Client: The target is a phosphoserine phosphatase from Lachnospiraceae, possibly one domain of it: MNVYDFDKTIYKKDCSIQFYLFAIKKNPQIIFKCLFKQILAIIEYKRDKIDKKEMKKIYFCFLKYINTKEMLEEFIEKEIKNINGWYLEQKKKDDVIISASPEFLVKAFMGKLGITSVIASKVDIETGEFYGENCYGEEKVVRFQKMYGMTRVEKFYTDSVSDLPMAKRAEKAYLVRNGKVGDFLL

The starting design is a 68-residue minibinder: MTLREAFERLLRAFGRFADRFPSDRLPADDDDDDEDSEDVDERIEREILRAVAEFKREYRKYMRRAAQ

In silico complex, binder last:
């Protein structure tokens, strides 16, 4: 079985950021409800003044102010061209996508590709509320083991060294930089 | 500047800011800190905060004229 991160790995960009920019462009009033608080929360998180869970809670509050399901369809149609060609050439039906991005968003992309196995952060599509832990770092391994047990991971692809725990779980790990696949070197 | 121009500048500044600080990635997750990276980050943070302030000022001006 092969396992993939999504953002900057299968998809060329960060999908939650691109979706938010798309939402702002469609409904600029979000700026007055959310954007300043979101920027400050990200900065405070970088400065260790708040934790990651609190920062992400503030970030995803924008979902309350949009019709996410309707907006999502248009967004995916626009952004599906930004799936990396190397993935399209090698994708398999039993691929597993593992991502810290909202599950509803990753599933929308991967559903267009016929891939249904997605492990990601459980975020309420209407409210932005998190269910459980952020699917990040060690949590990716915990979530993968719950779903697939000790199933052999042949290949793992990511853009980030933060995925070292998942990379260690795989027989071969790859690092993606600017759409180019290389070795994940320690 | 116009409200539209302020909005477009804000979107570009936020794009640059977000590219440096994705929602699922921390600067501390990098193996090596780059001294130039910290200076760039501070400049980008100042730029986005400035762009937010400029948009708010232009929006208030627009809303005052629309209310007259």
């Amino acid at each position: 079985m092969n396992v993939y991160d999504f953002d900057k790995t299968i998809y060329k960009k960060d999908c939650s950021i691109q979706f938010y920019l798309f939402a702002i462009k469609k409904n600029p009033q979000i700026i007055f409800k959310c954007l300043f608080k979101q920027i400050l929360a990200i900065i405070e998180y970088k400065r260790d003044k708040i934790d990651k869970k609190e920062m992400k809670k503030i970030y995803f509050c924008f979902l309350k102010y949009i019709n996410t399901k309707e907006m999502l369809e248009e967004f995916i149609e626009k952004e599906i061209k930004n799936i990396n060609g190397w993935y399209l050439e090698q994708k398999k039906k039993d691929d597993v996508i593992i991502s810290a991005s909202p599950e509803f968003l990753v599933k929308a992309f991967m559903g267009k590709l016929g891939i249904t196995s997605v492990i990601a952060s459980k975020v309420d599509i209407e409210t932005g509320e998190f269910y459980g832990e952020n699917c990040y770092g060690e949590e990716k391994v915990v979530r993968f083991q719950k779903m697939y047990g000790m199933t052999r991971v042949e290949k793992f692809y990511t853009d980030s060294v933060s995925d070292l725990p998942m990379a260690k779980r795989a027989e071969k790990a790859y690092l993606v930089r600017n759409g180019k696949v290389g070795d994940f070197l320690l | 500047m116009t409200l539209r121009e302020a909005f477009e500048r804000l979107l570009r500044a936020f794009g640059r800011f977000a590219d440096r600080f994705p929602s699922d990635r921390l600067p501390a997750d990098d193996d090596d800190d780059d001294e130039d990276s910290e200076d760039v980050d501070e400049r980008i943070e100042r730029e986005i905060l400035r762009a937010v302030a400029e948009f708010k000022r232009e929006y208030r001006k627009y809303m005052r004229r629309a209310a007259q």

Where do they meet?

Consultant: Two binder helices lie against a hydrophobic, helical surface that includes target Ile24, Ile31, Leu35, Ile39 and Ile43. Binder carboxylates pair with target Lys46 and Arg47, and an acidic loop links the binder's helices. All structures and binding effects here are inferred by computation, not measured.

Client: The first trial is p.Leu11Ile, in the binder's first helix, where leucine rests against target Ile24. What happens?

Consultant: The modelled interaction gets stronger, so this becomes the incumbent, the design on which the next trial builds. Isoleucine touches the same Ile24. Branching nearer the backbone may improve the fit, though the contacts show no difference.

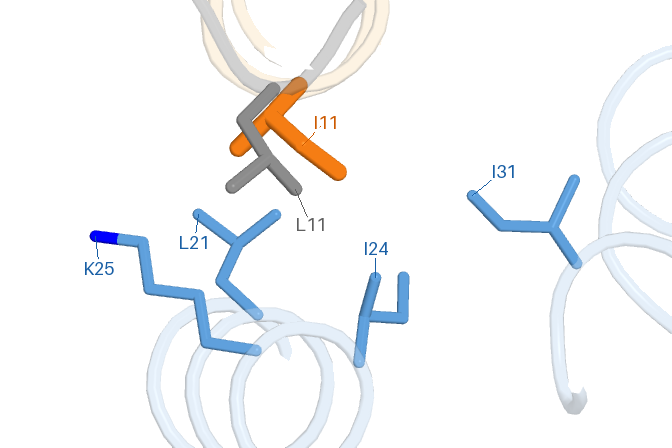
Binder p.Leu11Ile near target Ile24 and Ile31, with the old side chain gray, the new one orange and target residues blue. Each close-up shows one of several predicted models, with close polar atoms joined by dashes; only those that persist from model to model count as bonds in the text.

Client: What about p.Ile11Phe, putting a ring at that contact with target Ile24?

Consultant: It scores below the incumbent, and isoleucine stays. No reliable pose emerges, so it is only a guess that the ring is too bulky for a spot that accommodates leucine and isoleucine.

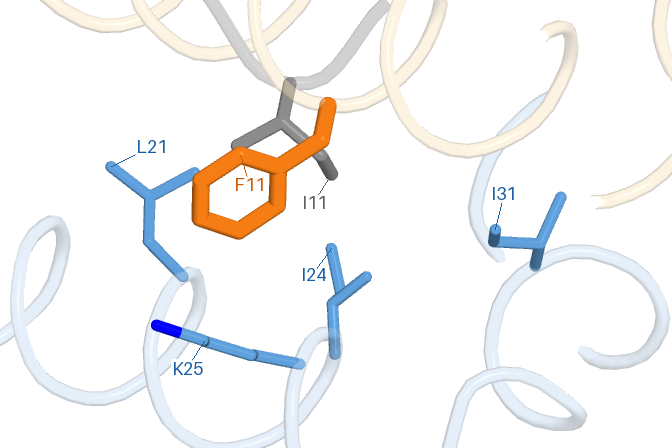
Binder p.Ile11Phe beside target Leu21, Ile24, Lys25 and Ile31.

Client: In the second helix, binder Ile48 leans on target Ile39. How does p.Ile48Glu fare?

Consultant: It is predicted to diminish binding greatly and is dropped. The binder cannot be placed with confidence, but a carboxylate against a hydrocarbon side chain would probably give up water without gaining a polar partner.

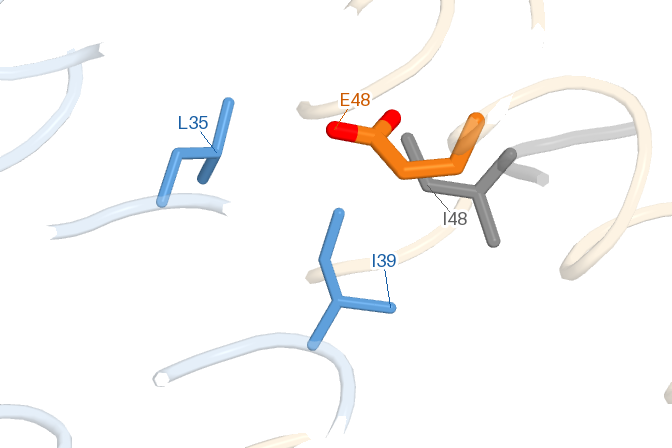
Binder p.Ile48Glu with target Leu35 and Ile39.

Client: Binder Asp41, on the same helix, lies against target Lys46. What does p.Asp41Arg do?

Consultant: The modelled interaction gets weaker, so aspartate remains. The new contacts are uncertain because there is no dependable pose. Repulsion between arginine and the positively charged lysine is a plausible cause.

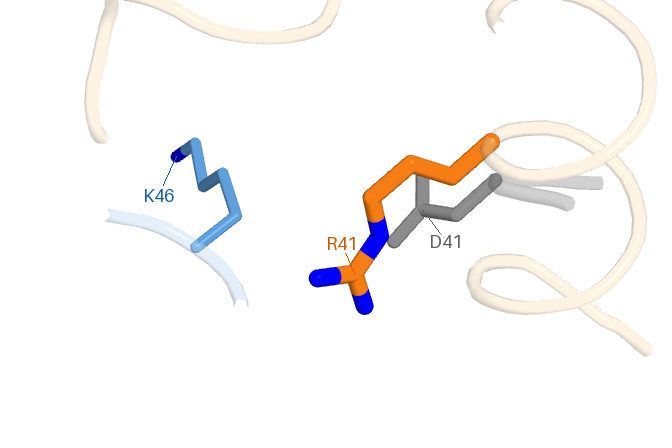
Binder p.Asp41Arg next to target Lys46.

Client: Ala28 in the binder's loop has no consistent target contact. And p.Ala28Glu?

Consultant: That scores above the incumbent and takes its place. Glutamate only grazes target Val161, while binder Leu26 gains contact with target Ser162. The replacement may shift how the loop sits, since its own contact explains little.

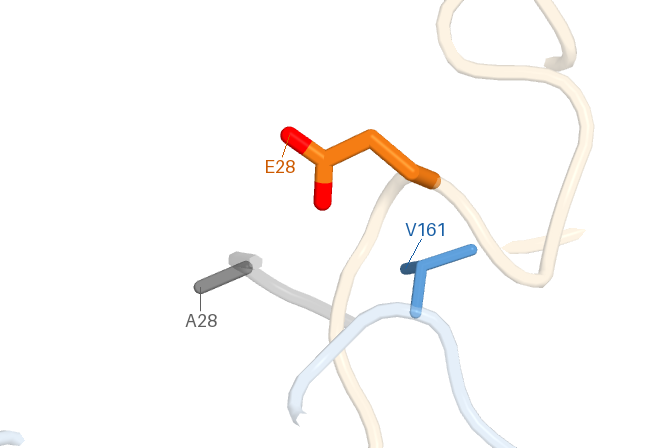
Binder p.Ala28Glu near target Val161, with the old binder superimposed on the new pose.

Client: Binder Leu26 now sits against target Val161 and Ser162. What if p.Leu26Gly removes its side chain?

Consultant: This is predicted to boost binding and is carried forward. Glycine brushes target Tyr136, and binder Asp24 gains a salt bridge to target Lys140. Shedding bulk may let neighbouring loop residues settle more favorably.

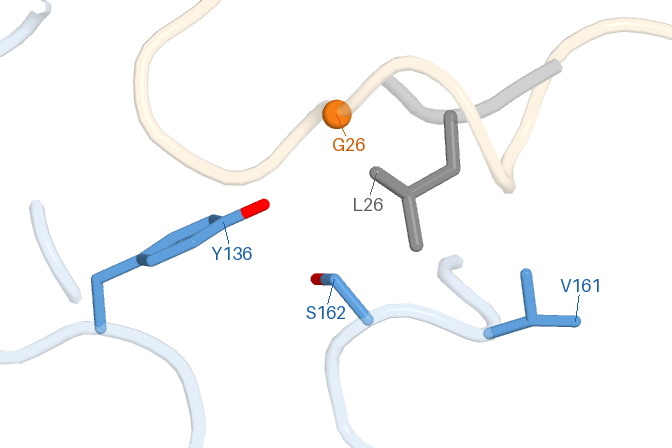
Binder p.Leu26Gly among target Tyr136, Val161 and Ser162.

Client: Then p.Gly26Ala adds a methyl group where glycine brushes target Tyr136. Does it matter?

Consultant: Predicted binding is about the same, and glycine stays. Alanine lightly touches target Ser160, and the bridge from binder Asp24 to target Lys140 disappears. That suggests smallness matters more here than either that bridge or glycine's special flexibility.

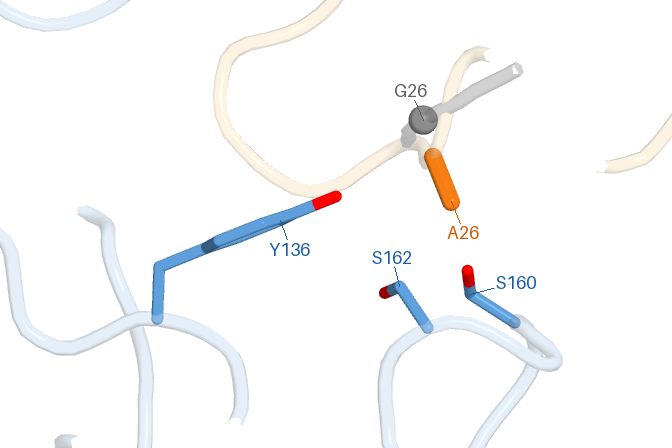
Binder p.Gly26Ala with target Tyr136, Ser160 and Ser162.

Client: Phe14, in the binder's first helix, contacts target Tyr20, Leu35, Ile39 and Tyr59. What follows from p.Phe14Val?

Consultant: The modelled interaction gets much weaker, so phenylalanine is retained. Valine touches target Tyr20, Leu21 and Leu35 but misses Ile39 and Tyr59. Among other shifts, binder Val52 loses target Phe36. The short side chain probably cannot span the hydrophobic patch that the ring covers.

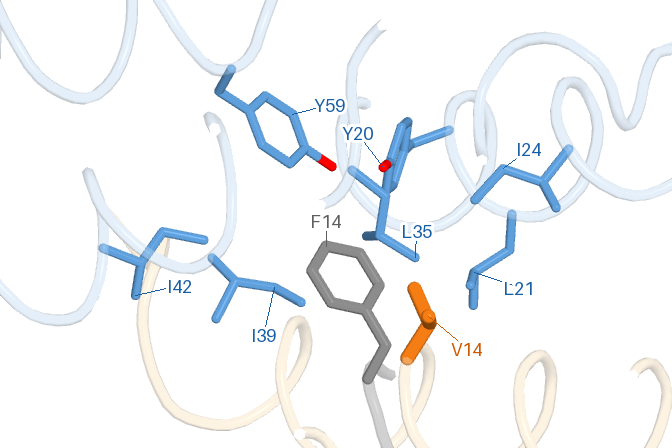
Binder p.Phe14Val amid target Tyr20, Leu21, Leu35, Ile39 and Tyr59.

Client: The next trial is p.Asp30Tyr + p.Glu42Asp. Binder Asp30, in the loop, has no regular partner, and Glu42, in the second helix, just reaches target Lys46. The result?

Consultant: Together they score above the incumbent, and both are kept. Binder Tyr30 skims target Lys8, and binder Asp42 forms a salt bridge with Lys46. Binder Arg25 now pairs with target Asp159, though it also lies against the like-charged Lys8, while binder Asp24 loses target Lys140. The new charge pairs may account for the gain, but neither replacement can be credited alone.

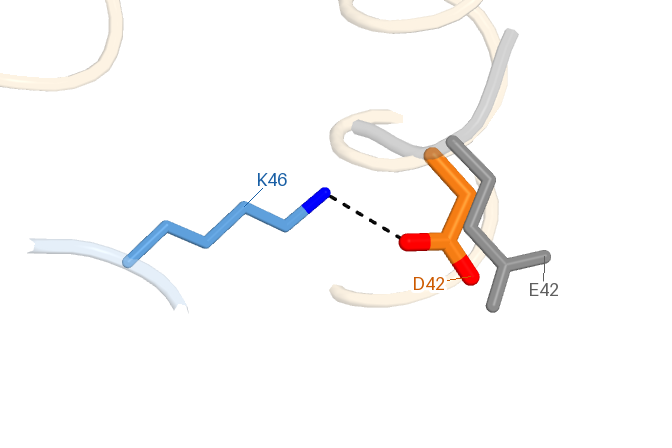
Binder p.Glu42Asp beside target Lys46.

Client: Binder Ala18, in the first helix, touches target Ile17. How does p.Ala18Val compare?

Consultant: It is predicted to diminish binding, and alanine stays. Valine keeps Ile17 and adds target Ile42, so the contacts do not explain the loss. Crowding, or valine's poorer tendency to form helices, could be responsible.

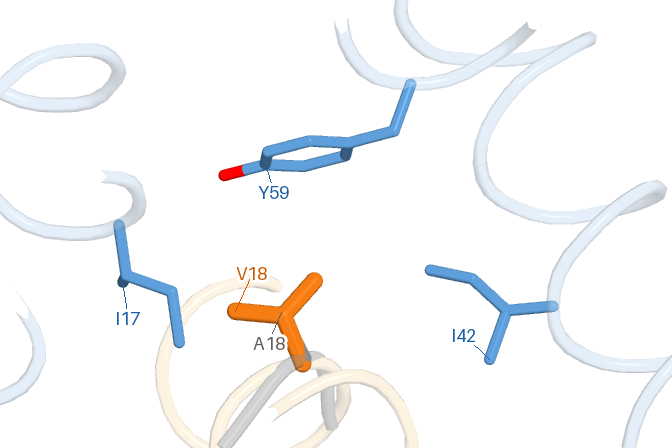
Binder p.Ala18Val with target Ile17, Ile42 and Tyr59.

Client: What about p.Phe21Met + p.Asp24Ala? Binder Phe21, late in the first helix, lies on target Ile42 and Lys46, and binder Asp24 makes backbone hydrogen bonds with target Ser160 and Ser162.

Consultant: The pair scores far below the incumbent and is discarded. Methionine keeps the ring's partners, but alanine makes no lasting contact. Binder Ser23, Asp29 and Asp42 also lose their polar links to target Lys52, Arg177 and Lys46, respectively. A dislodged loop seems likely, although the two replacements' effects cannot be separated.

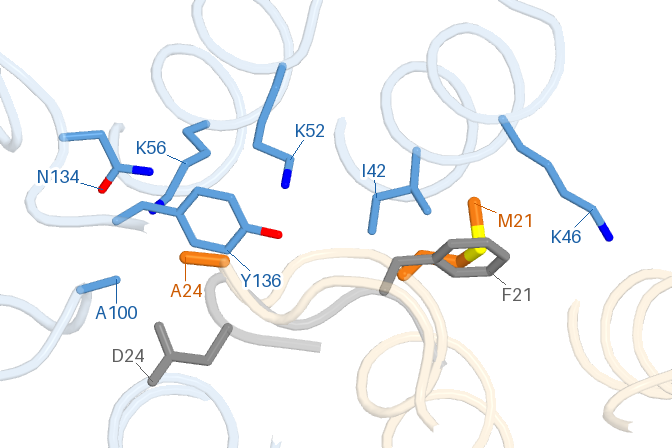
Binder p.Phe21Met + p.Asp24Ala near target Ile42, Lys46, Lys52, Lys56 and Tyr136.

Client: Arg25 in the binder's loop pairs with target Asp159, yet touches target Lys8 and sits near target Arg177, both positive. What does p.Arg25Leu bring?

Consultant: A much weaker modelled interaction, so arginine remains. Leucine scarcely reaches target Lys52. Binder Glu28 and Asp29 lose their contacts with target Val161, and Glu28 pairs with Lys52 instead. Arginine's salt bridge probably positions the loop, a benefit that seems to outweigh the nearby like charges.

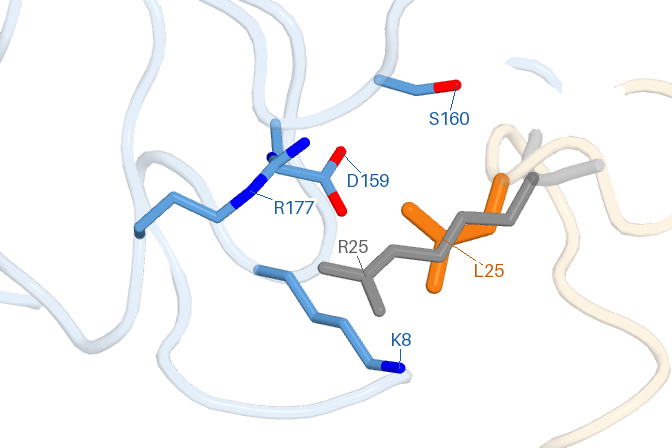
Binder p.Arg25Leu among target Lys8, Asp159, Ser160 and Arg177.

Client: In the second helix, binder Glu45 rests on target Ile43 and bridges to Lys46 and Arg47, while binder Tyr59 meets target Phe32. How does p.Glu45Asn + p.Tyr59Trp do?

Consultant: It is predicted to diminish binding sharply, and neither replacement is kept. Tryptophan still meets Phe32, but asparagine only grazes Ile43 and Lys46, without the salt bridges. Binder Asp42 loses its bridge to Lys46 too. Lost charge pairing is the likelier cause, though tryptophan may contribute.

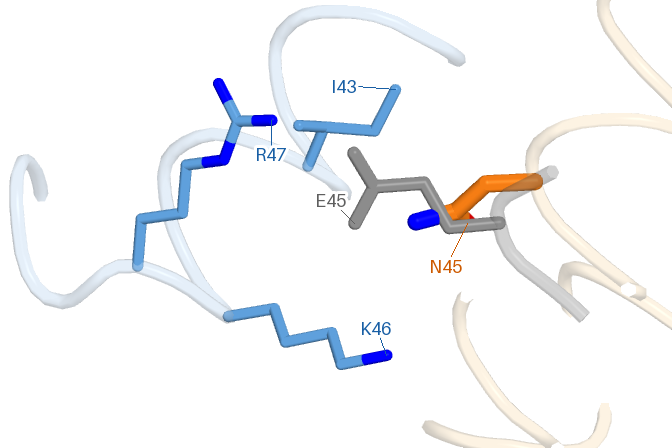
Binder p.Glu45Asn facing target Ile43, Lys46 and Arg47.

Client: Pro22, at the end of the binder's first helix, makes only glancing contact with target Lys52. What happens with p.Pro22Val?

Consultant: The modelled interaction gets stronger, giving a new incumbent. Valine nestles against target Ile42, Met55 and Tyr59. It probably extends the hydrophobic interface, and lifting proline's backbone constraint may help it get there.

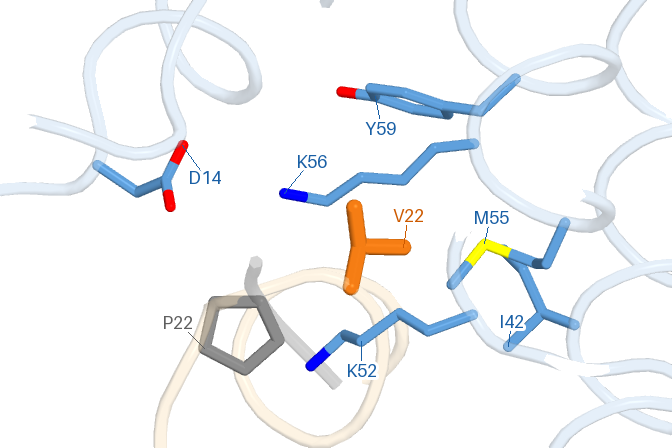
Binder p.Pro22Val with target Ile42, Lys52, Met55 and Tyr59.

Client: In this incumbent, binder Gly26 lightly touches target Ser160. How does p.Gly26Ala fare in that setting?

Consultant: It scores about level, so glycine is retained. Alanine skims target Ser160, Val161 and Ser162, while binder Glu28 loses its contact with Val161. Again, there appears to be room for a methyl group but little to gain from one.

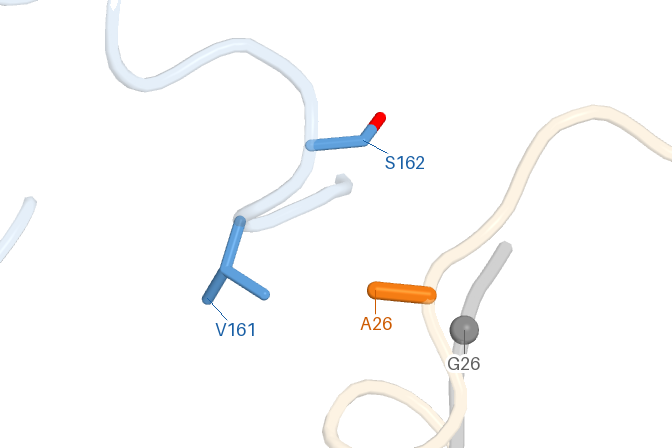
Binder p.Gly26Ala beside target Val161 and Ser162.

Client: And p.Phe21His, where the binder's phenyl ring lies on target Ile42 and Lys46?

Consultant: The modelled interaction is essentially unchanged, and the incumbent stands. Histidine keeps both partners. Binder Phe14 gains target Ile42, while binder Leu49 loses target Ile43. A more polar ring can apparently provide similar packing beside the lysine.

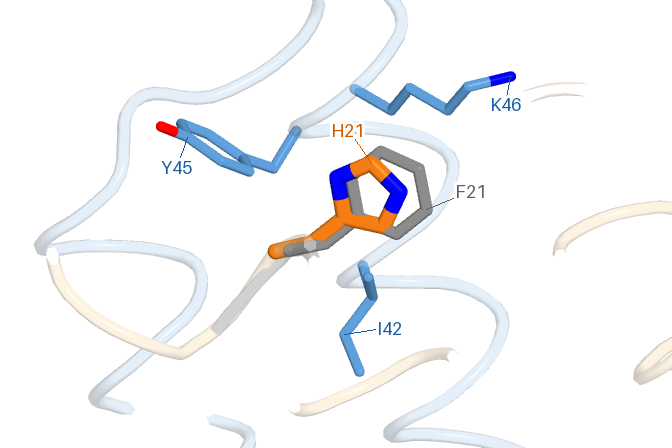
Binder p.Phe21His against target Ile42, Tyr45 and Lys46.

Client: What about p.Phe21His + p.Ser23Ala? Binder Phe21 has those same partners, and Ser23 in the loop makes a backbone hydrogen bond to target Lys52.

Consultant: Predicted binding holds roughly steady, and neither is adopted. Histidine again contacts target Ile42 and Lys46, and both new residues make backbone hydrogen bonds to Lys52. Since histidine alone is neutral, serine's hydroxyl looks dispensable, as expected for a bond made through the backbone.

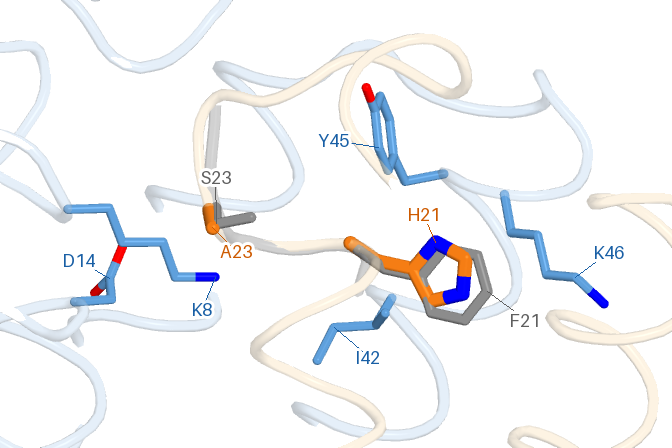
Binder p.Phe21His + p.Ser23Ala near target Lys8, Asp14, Ile42, Tyr45 and Lys46.

Client: Which design comes out best overall?

Consultant: The one carrying p.Leu11Ile + p.Pro22Val + p.Leu26Gly + p.Ala28Glu + p.Asp30Tyr + p.Glu42Asp. It scores far above the start, and its interface is predicted with confidence. Its sequence is: MTLREAFERLIRAFGRFADRFVSDRGPEDYDDDDEDSEDVDDRIEREILRAVAEFKREYRKYMRRAAQ

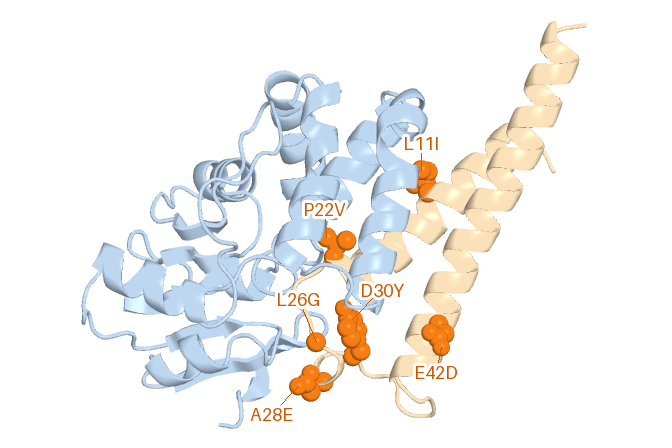
The final complex, with the target pale blue, the binder pale orange and side chains that differ from the start as orange spheres.

Client: So what does this target want from a binder?

Consultant: The predictions favor a closely fitted hydrophobic face. On the binder, that means a large ring at 14, a nonpolar side chain at 48, isoleucine at 11, a small alanine at 18, and valine at 22 reaching target Ile42, Met55 and Tyr59. Binder position 21 accepts phenylalanine or histidine. Binder Phe7, Phe17 and Phe55 also line this face, though no trial tests them.

They also favor complementary charges alongside it: acidic binder residues at 41, 42 and 45 near target Lys46 and Arg47, and arginine at 25 facing target Asp159. In the binder's loop, they prefer glycine or alanine at 26 and glutamate at 28, with Asp24 ending up paired with target Lys52 and Lys56. The evidence for binder positions 24, 30, 42 and 45 is less direct, because each changes only alongside another replacement.

The predictions argue against shrinking the ring at 14, adding bulk at 11 or 18, putting a carboxylate at 48, reversing the charge at 41, or trading the arginine at 25 for a hydrophobic side chain.